# Reading the interface between a minibinder and a DUF306 protein

The target is a DUF306 domain-containing protein from Hydrogenophaga: MTRPLNLRRRHVLLALPLTAAGCAGLSAAPAPVLVGTEWRLESLGGKDLPASSQASLTFPESGRVAGNASCNRFFGTYTQTGQKLSFSQMGSTRMACIGPAAEQETRYLAALQKATGFEVDGGRLILRLSGQEPPLRFSRVR

The starting design is a minibinder of 68 residues: SKEEMKKLSDEFLDELPEYQNATPEEFEAFVEEQEERFAEILDDPEDDYVWMFKYFAKEQLKYLRANQ

The predicted pose of the binder on its target:
């Protein structure tokens, strides 16, 4: 018993179509990539922070966020769809903290909970907040 | 359970500042002990508290080794 050799008939009829079709209607811009980026907070509540400020935001892995809230380090998760962005409740270390740094930490963490979207432009990250609040502005560290 | 994971994570976060000036070896021993405690109650390998524990442990150990 010999195998039939019908390979040429069927594979020739399945000739590769040129994939020249379907370029119309492409989306405008791809979503910015946050994973692997690290950011220093430059503005909170519409006011520039001093250069000595330690507040930061980093995206070490997909869906993971961490940083320095001024006194304590924090961690959480995030979800991203295009330029929409939201954060989970944050956990943090529990150092005693007083004065302006404690106030800044509280306001920064509260602001992060209001994030609704983001933009990345020219080495800057801007987080849009709900409730007509001034955006958070960051500069890139790495 | 989630309640157990949260309790263990809170204990870890409360103790972590005490190790700011530890040797890398002292901190590694602490981390090993905590790893065993997390492992006893772990249900989900993608657990957020387990991720936090590993991330902060790694960052703290890196800091201690750089300042040895």
């Amino acid at each position: 018993m010999t195998r039939p050799l019908n390979l040429r008939r069927r594979h020739v009829l399945l000739a590769l179509p040129l994939t020249a079709a379907g370029c119309a209607g492409l989306s405008a811009a791809p979503a910015p990539v946050l994973v692997g980026t690290e950011w220093r907070l430059e503005s909170l509540g519409g006011k520039d922070l001093p250069a000595s400020s330690q507040a930061s935001l980093t995206f070490p892995e997909s869906g993971r966020v961490a940083g320095n809230a001024s006194c304590n380090r924090f961690f959480g998760t995030y979800t991203q769809t295009g330029q929409k962005l939201s954060f989970s409740q944050m956990g943090s270390t529990r150092m005693a903290c007083i004065g302006p740094a404690a106030e800044q930490e509280t306001r920064y963490l509260a602001a992060l909970q209001k994030a609704t979207g983001f933009e990345v432009d020219g080495g800057r990250l801007i987080l849009r907040l709900s409730g007509q609040e001034p955006p958070l502005r960051f500069s890139r560290v790495r | 359970s989630k309640e157990e994971m949260k309790k263990l994570s809170d204990e870890f976060l409360d103790e972590l500042p005490e190790y700011q000036n530890a040797t890398p070896e002292e901190f590694e021993a602490f981390v090993e002990e905590q790893e065993e405690r997390f492992a006893e109650i772990l249900d989900d390998p993608e657990d957020d508290y387990v991720w936090m524990f590993k991330y902060f442990a790694k960052e703290q150990l890196k800091y201690l080794r750089a300042n040895q």

The site spans the target's strands, which carry Arg64, Ala66, Arg73 and Phe75, and its loops, which carry Pro60, Glu61 and the stretch from Ser92 to Met95. Binder helix 1 lies along that stretch, with Asp10 and Asp14 forming salt bridges to target Arg94. Binder helix 3 lays Trp51, Met52, Tyr55 and Phe56 across the site, while its Asp48 pairs with target Arg64.

All structures and binding effects here are computed, and none has been measured. Each mutant is made from the working design, meaning the best binder so far.

## Helix 3 and the target's strands

What happens with p.Leu16Met + p.Phe56Ile? The pair is predicted to stabilize the complex greatly. In helix 1, Leu16 only grazes target Thr93, whereas the longer, flexible Met16 rests against target Met95. In helix 3, Phe56 spreads over target Arg73, Phe74, Phe75 and Thr93, while the smaller Ile56 keeps to Phe75 and Thr93.

Elsewhere, binder Glu59 gains contact with target Arg73, binder Leu13 reaches target Arg94, and binder Lys6 no longer holds its positive charge near Arg94. The helices may simply sit better, though this mutant cannot divide the credit between its mutations. Both enter the working design.

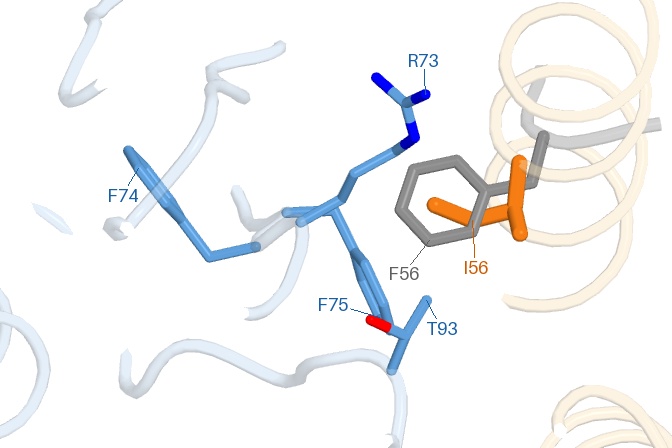
Binder p.Phe56Ile is shown with the old side chain in gray, the new one in orange, and target Arg73, Phe74, Phe75 and Thr93 in blue. Dashes in these pictures mark polar contacts in a single prediction; the discussion ignores those that don't recur across predictions.

How does p.Glu46Lys + p.Ile56Phe fare? It is predicted to destabilize the complex severely and is set aside. Binder loop residue 46 keeps its backbone hydrogen bond to target Arg64. The restored Phe56 touches target Arg73 but lacks isoleucine's contacts with target Phe75 and Thr93, and binder Glu59 loses its packing against Arg73. The ring may be too bulky here, although the two mutations are not separated.

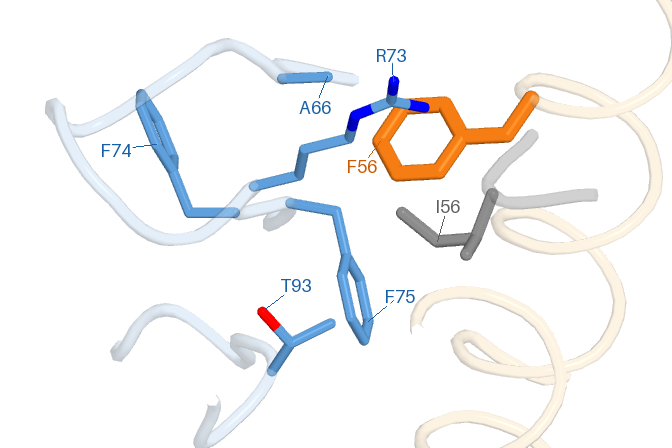
Binder p.Ile56Phe appears among target Ala66, Arg73, Phe74, Phe75 and Thr93.

What does p.Glu59Gln do in helix 3? A large destabilization is predicted, so Glu59 stays. Glutamate both lies against target Arg73 and forms a salt bridge with it. Glutamine, similar in shape but neutral, keeps only the packing, which suggests that the charge matters.

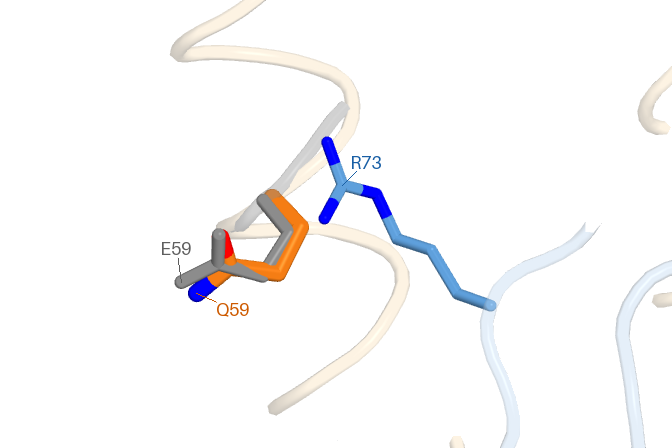
Binder p.Glu59Gln is drawn beside target Arg73.

And p.Asp10Tyr + p.Trp51Tyr? This mutant is predicted to destabilize the complex strongly and is dropped. In the working design, Asp10 pairs with target Arg94, while Trp51 covers target Pro60 and Arg64 and hydrogen-bonds to target Glu61. Tyrosine supplies neither aspartate's charge nor tryptophan's broad double ring. Either loss could matter, but the mutant cannot be placed reliably on the target, so its contacts are unknown.

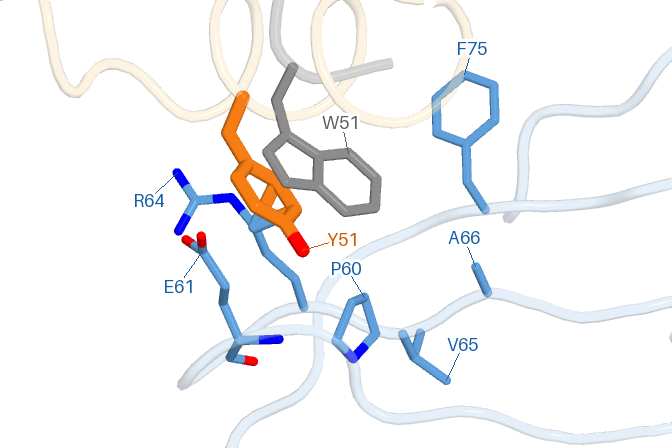
Binder p.Trp51Tyr is shown with target Pro60, Glu61, Arg64, Val65, Ala66 and Phe75.

Where does p.Glu59Met lead? It is predicted to destabilize the complex, and the working design stands. Methionine still lies along target Arg73 but cannot form the salt bridge. The penalty is milder than with glutamine, yet both results suggest that packing alone does not replace the acid.

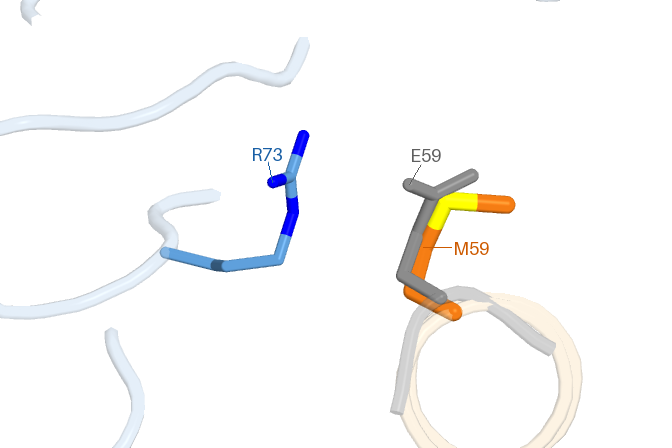
Binder p.Glu59Met is seen next to target Arg73.

What about p.Glu59Gln + p.Gln60Glu, at neighbouring positions in helix 3? Predicted stability is about unchanged, and the pair is not adopted. Gln59 again gives up the salt bridge to target Arg73. Binder Gln60 has no lasting contact, whereas Glu60 brushes target Arg73 and Met95, and binder Met16 picks up target Thr93. Since p.Glu59Gln alone is so costly, the new acid appears to compensate, perhaps by keeping negative charge near Arg73.

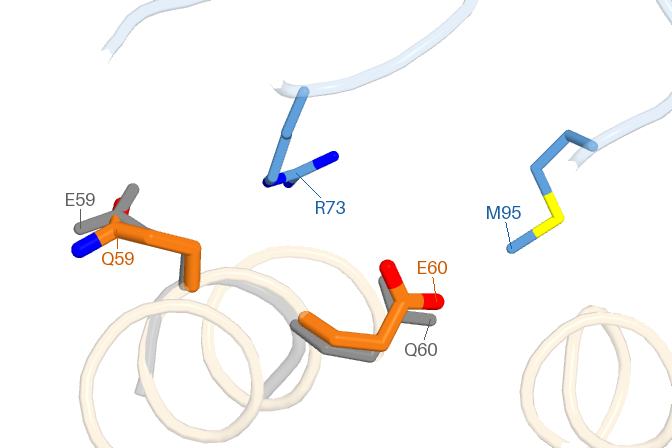
Binder p.Glu59Gln + p.Gln60Glu is drawn with target Arg73 and Met95.

## Helix 1 and the target's Arg94 loop

How does the complex respond to p.Asp10Glu + p.Arg65Glu? The pair is predicted to destabilize it and is left behind. Glu10 preserves the salt bridge to target Arg94, and binder position 65, in helix 3, has no persistent contact in either form. The contacts therefore leave the result unexplained, and either the longer acid or the charge reversal could be responsible.

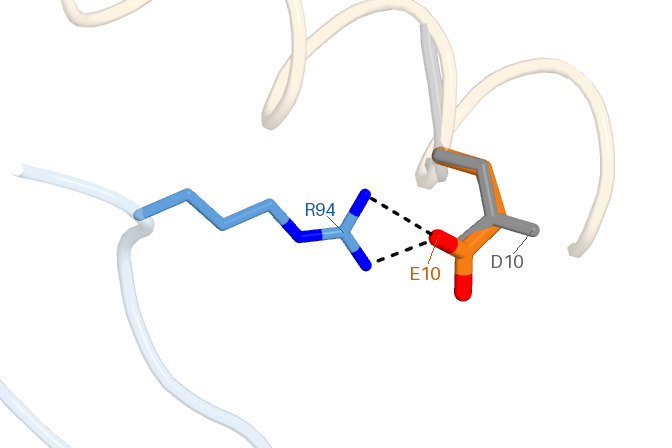
Binder p.Asp10Glu is shown near target Arg94, with the old binder laid onto the new pose.

What follows from p.Pro17Gln + p.Gln20Glu? The complex is predicted to be about as stable as before, and neither mutation is kept. In helix 1, Pro17 touches target Met95, while Gln17 touches target Arg94 instead. Binder loop residue 20 stays against Met95, and binder Met16 adds target Thr93. This looks like an even exchange of contacts.

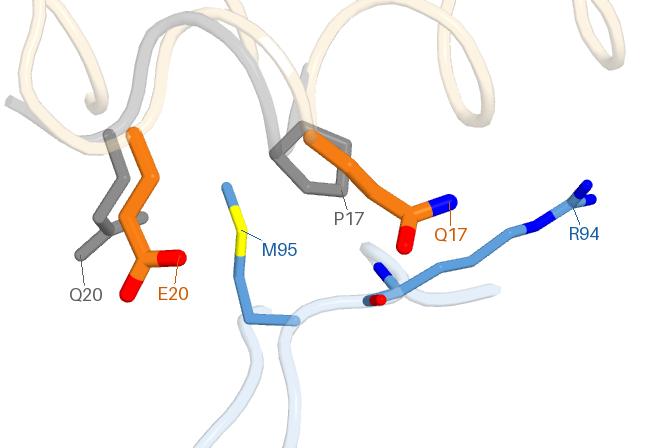
Binder p.Pro17Gln + p.Gln20Glu appears alongside target Arg94 and Met95.

What is the effect of p.Leu13His in helix 1? It is predicted to destabilize the complex sharply, so Leu13 remains. Leucine sits against target Thr93 and Arg94, whereas the histidine mutant has no dependable modelled position on the target. A flat, polar ring is probably a poor substitute for leucine's nonpolar branches.

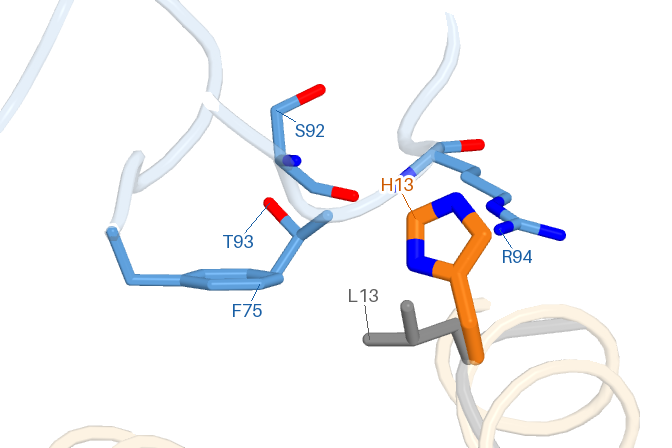
Binder p.Leu13His, laid onto the earlier design's pose, is shown with target Phe75, Ser92, Thr93 and Arg94.

How about p.Gln20Met, in the loop after helix 1? The prediction is a large destabilization, and the mutation is discarded. Both side chains touch target Met95, so the contacts offer no explanation. Because glutamate is tolerated here alongside p.Pro17Gln, one possibility is that this loop position prefers a polar residue.

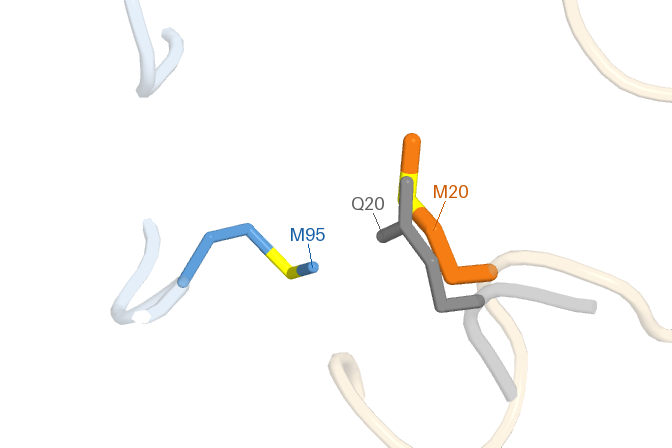
Binder p.Gln20Met is drawn beside target Met95.

## Across the site from target Arg64 to Thr93

What does p.Glu46Lys do by itself? It is predicted to stabilize the complex and joins the working design. This loop residue hydrogen-bonds to target Arg64 through its backbone both before and after, so no new contact accounts for the gain. The result does clarify p.Glu46Lys + p.Ile56Phe: that mutant differs from this one only at position 56, which ties its large penalty to the phenylalanine.

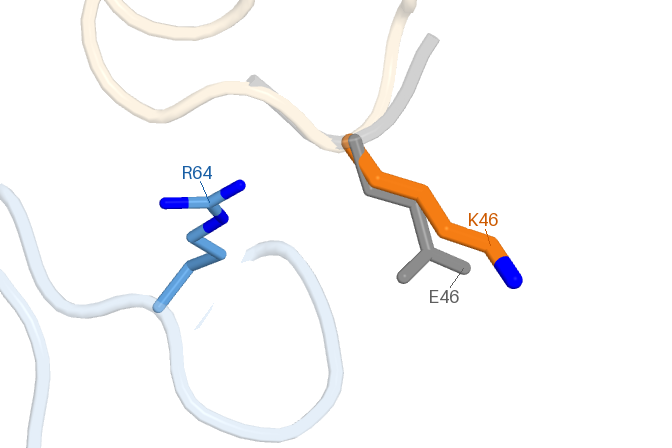
Binder p.Glu46Lys is shown with target Arg64.

What comes of p.Leu13Ile? It is predicted to destabilize the complex greatly and is not retained. Ile13 keeps leucine's contacts with target Thr93 and Arg94 and adds target Phe75. Binder Met16 and Tyr55 also gain contacts, with target Met95 and Pro60 respectively.

These gains do not explain the loss, and they show that more contacts need not mean a better design. Isoleucine branches closer to the backbone and favors helices less than leucine does, which may disturb helix 1.

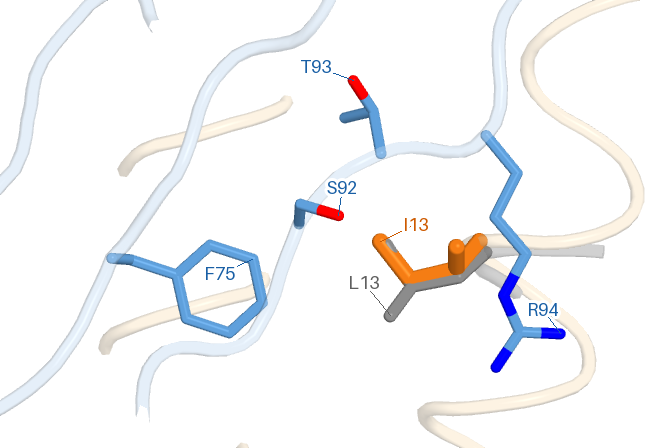
Binder p.Leu13Ile appears among target Phe75, Ser92, Thr93 and Arg94.

And p.Gln60Glu, with Glu59 left in place? This mutation is predicted to stabilize the complex and is carried forward. Gln60 only skims target Met95, whereas Glu60 forms a salt bridge with target Arg73. Binder Glu59 trades its own salt bridge to that arginine for a backbone hydrogen bond. Binder Ile56 now reaches Arg73 too, and binder Tyr55 meets target Pro60. Handing the bridge to position 60 seems to let helix 3 settle more fully against the site.

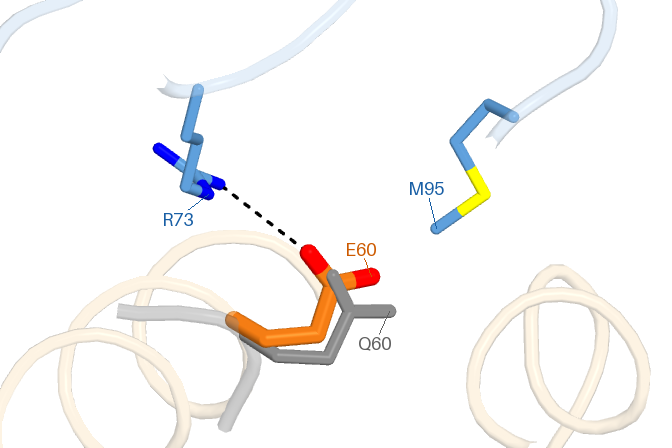
Binder p.Gln60Glu is drawn with target Arg73 and Met95.

## Around the target's arginines

How does p.Asp10Tyr behave alone? It is predicted to destabilize the complex severely, and Asp10 is retained. The mutation removes an acid that pairs with target Arg94, and no trustworthy bound arrangement emerges. Lost charge and added bulk may both contribute. Since this mutation is so damaging by itself, its earlier pairing with p.Trp51Tyr says little about position 51.

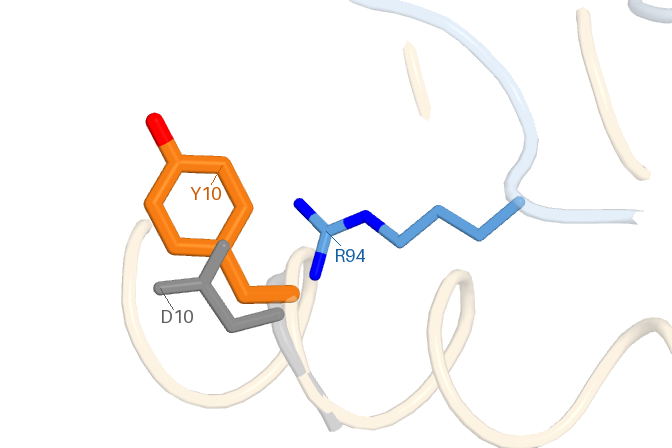
Binder p.Asp10Tyr, laid onto the earlier design's pose, is shown near target Arg94.

What happens when helix 3 takes p.Asp48Ile + p.Glu60Leu? A strong destabilization is predicted, and neither mutation goes forward. Asp48 and Glu60 form salt bridges with target Arg64 and Arg73 respectively, which nonpolar side chains cannot do. The mutant's placement is too uncertain to describe new contacts, and the share due to each mutation is unknown.

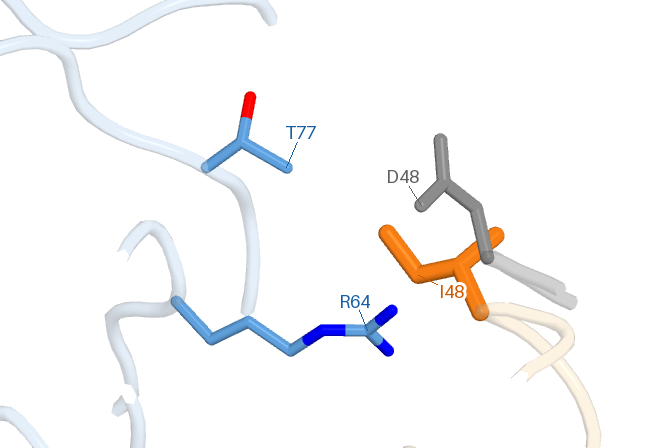
Binder p.Asp48Ile is seen with target Arg64 and Thr77.

What about p.Asp47Glu, in the loop before helix 3? It is predicted to destabilize the complex greatly, so Asp47 stays. Aspartate makes only glancing contact with target Arg64, and how the mutant would sit is unclear, so the contacts do not explain the size of the effect. An aspartate just before a helix often caps it by accepting hydrogen bonds from the backbone, and the longer glutamate might fill that role poorly.

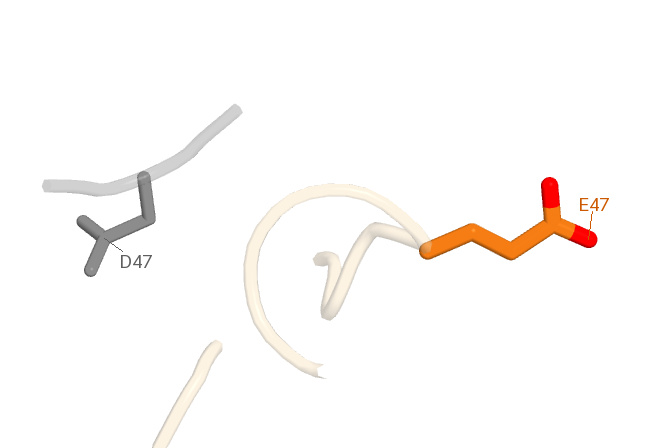
Binder p.Asp47Glu is laid onto the earlier design's pose, with no target residue close enough to be drawn.

Where does p.Glu60Leu lead on its own? It is predicted to destabilize the complex sharply and is set aside. Leu60 loses the salt bridge to target Arg73 and finds no regular partner. Binder Glu59 resumes its bridge, but binder Leu13, Tyr55 and Ile56 lose their packing against target Thr93, Pro60 and Arg73 respectively. Glu60 thus appears to support the fit well beyond its own contact.

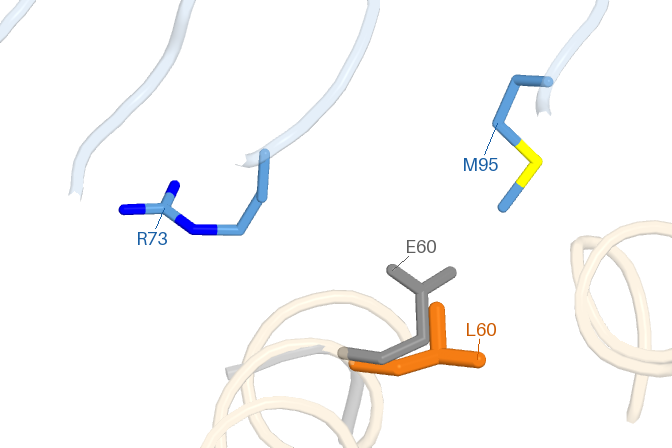
Binder p.Glu60Leu appears beside target Arg73 and Met95.

What does p.Asp10Asn change? It is predicted to destabilize the complex, leaving the working design as it is. Asparagine is about the size of aspartate and still hydrogen-bonds to target Arg94, but it has no charge for a salt bridge. That remaining bond may be why it costs less than tyrosine.

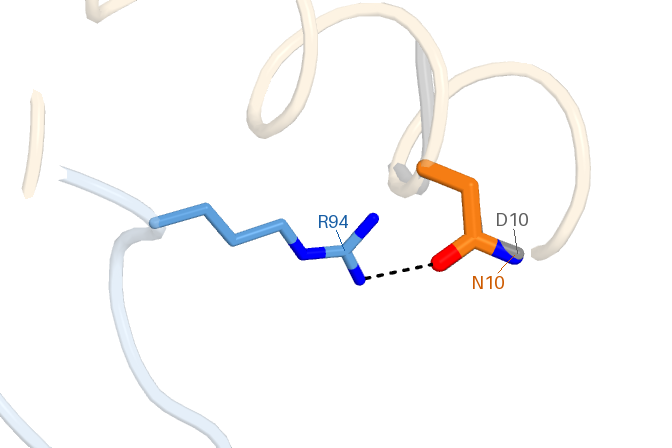
Binder p.Asp10Asn is drawn next to target Arg94.

How does p.Met52Phe + p.Glu60Gln turn out in helix 3? The pair is predicted to destabilize the complex and is not kept. Phe52 retains methionine's contact with target Phe75 and adds target Gly76, while Gln60 exchanges the bridge to target Arg73 for a light touch on target Met95.

Binder Tyr55 leaves target Pro60 and hydrogen-bonds to Arg73, and that arginine loses its packing with binder Ile56 and its backbone hydrogen bond with binder Glu59. Undoing p.Gln60Glu could account for the outcome, so the effect of Phe52 remains open.

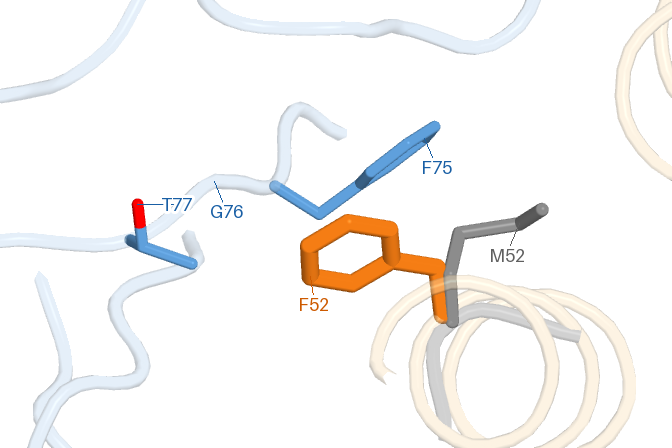
Binder p.Met52Phe is shown with target Phe75, Gly76 and Thr77, with the old binder laid onto the new pose.

## The whole interface

The best design carries p.Leu16Met + p.Glu46Lys + p.Phe56Ile + p.Gln60Glu. Together these are predicted to stabilize the complex greatly relative to the start, and the interface is modelled with confidence.

Its sequence is: SKEEMKKLSDEFLDEMPEYQNATPEEFEAFVEEQEERFAEILDDPKDDYVWMFKYIAKEELKYLRANQ

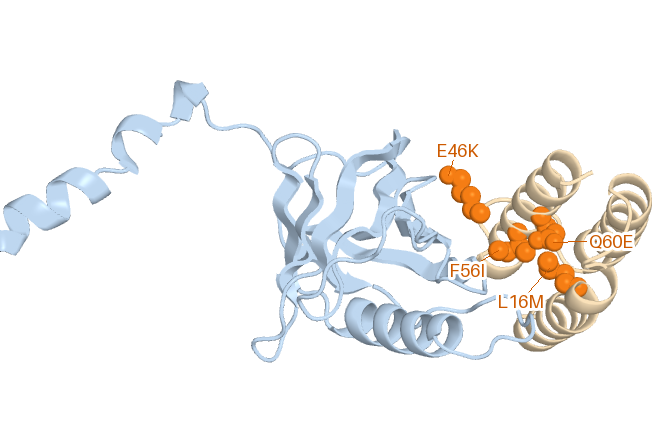
The final complex is shown with the target in pale blue, the binder in pale orange, and side chains that differ from the start as orange spheres.

The predictions favor a binder that meets the target's arginines with acids: Asp10 and Asp14 for target Arg94, Asp48 for target Arg64, and Glu60, supported by Glu59, for target Arg73. Single mutations support the charges at positions 10, 59 and 60, while the case for Asp14 and Asp48 rests mainly on their modelled salt bridges.

Between those charges, the predictions favor nonpolar side chains of particular shapes: leucine at binder position 13, against target Phe75, Thr93 and Arg94, and isoleucine at position 56, against target Arg73, Phe75 and Thr93. Binder Met16 and Pro17 cover target Thr93 and Met95, and binder Trp51, Met52 and Tyr55 cover target Pro60, Arg64, Ala66 and Phe75, though none of these binder residues is tested alone. In the binder's loops, Gln20, Lys46 and Asp47 are favored for reasons the contacts do not reveal.

The predictions argue against neutralizing the acids that face the arginines, and against placing tyrosine at binder position 10, histidine at 13, methionine at 20 or phenylalanine at 56. Even swaps that look conservative call for care, since p.Leu13Ile and p.Asp47Glu are both predicted to destabilize this complex greatly.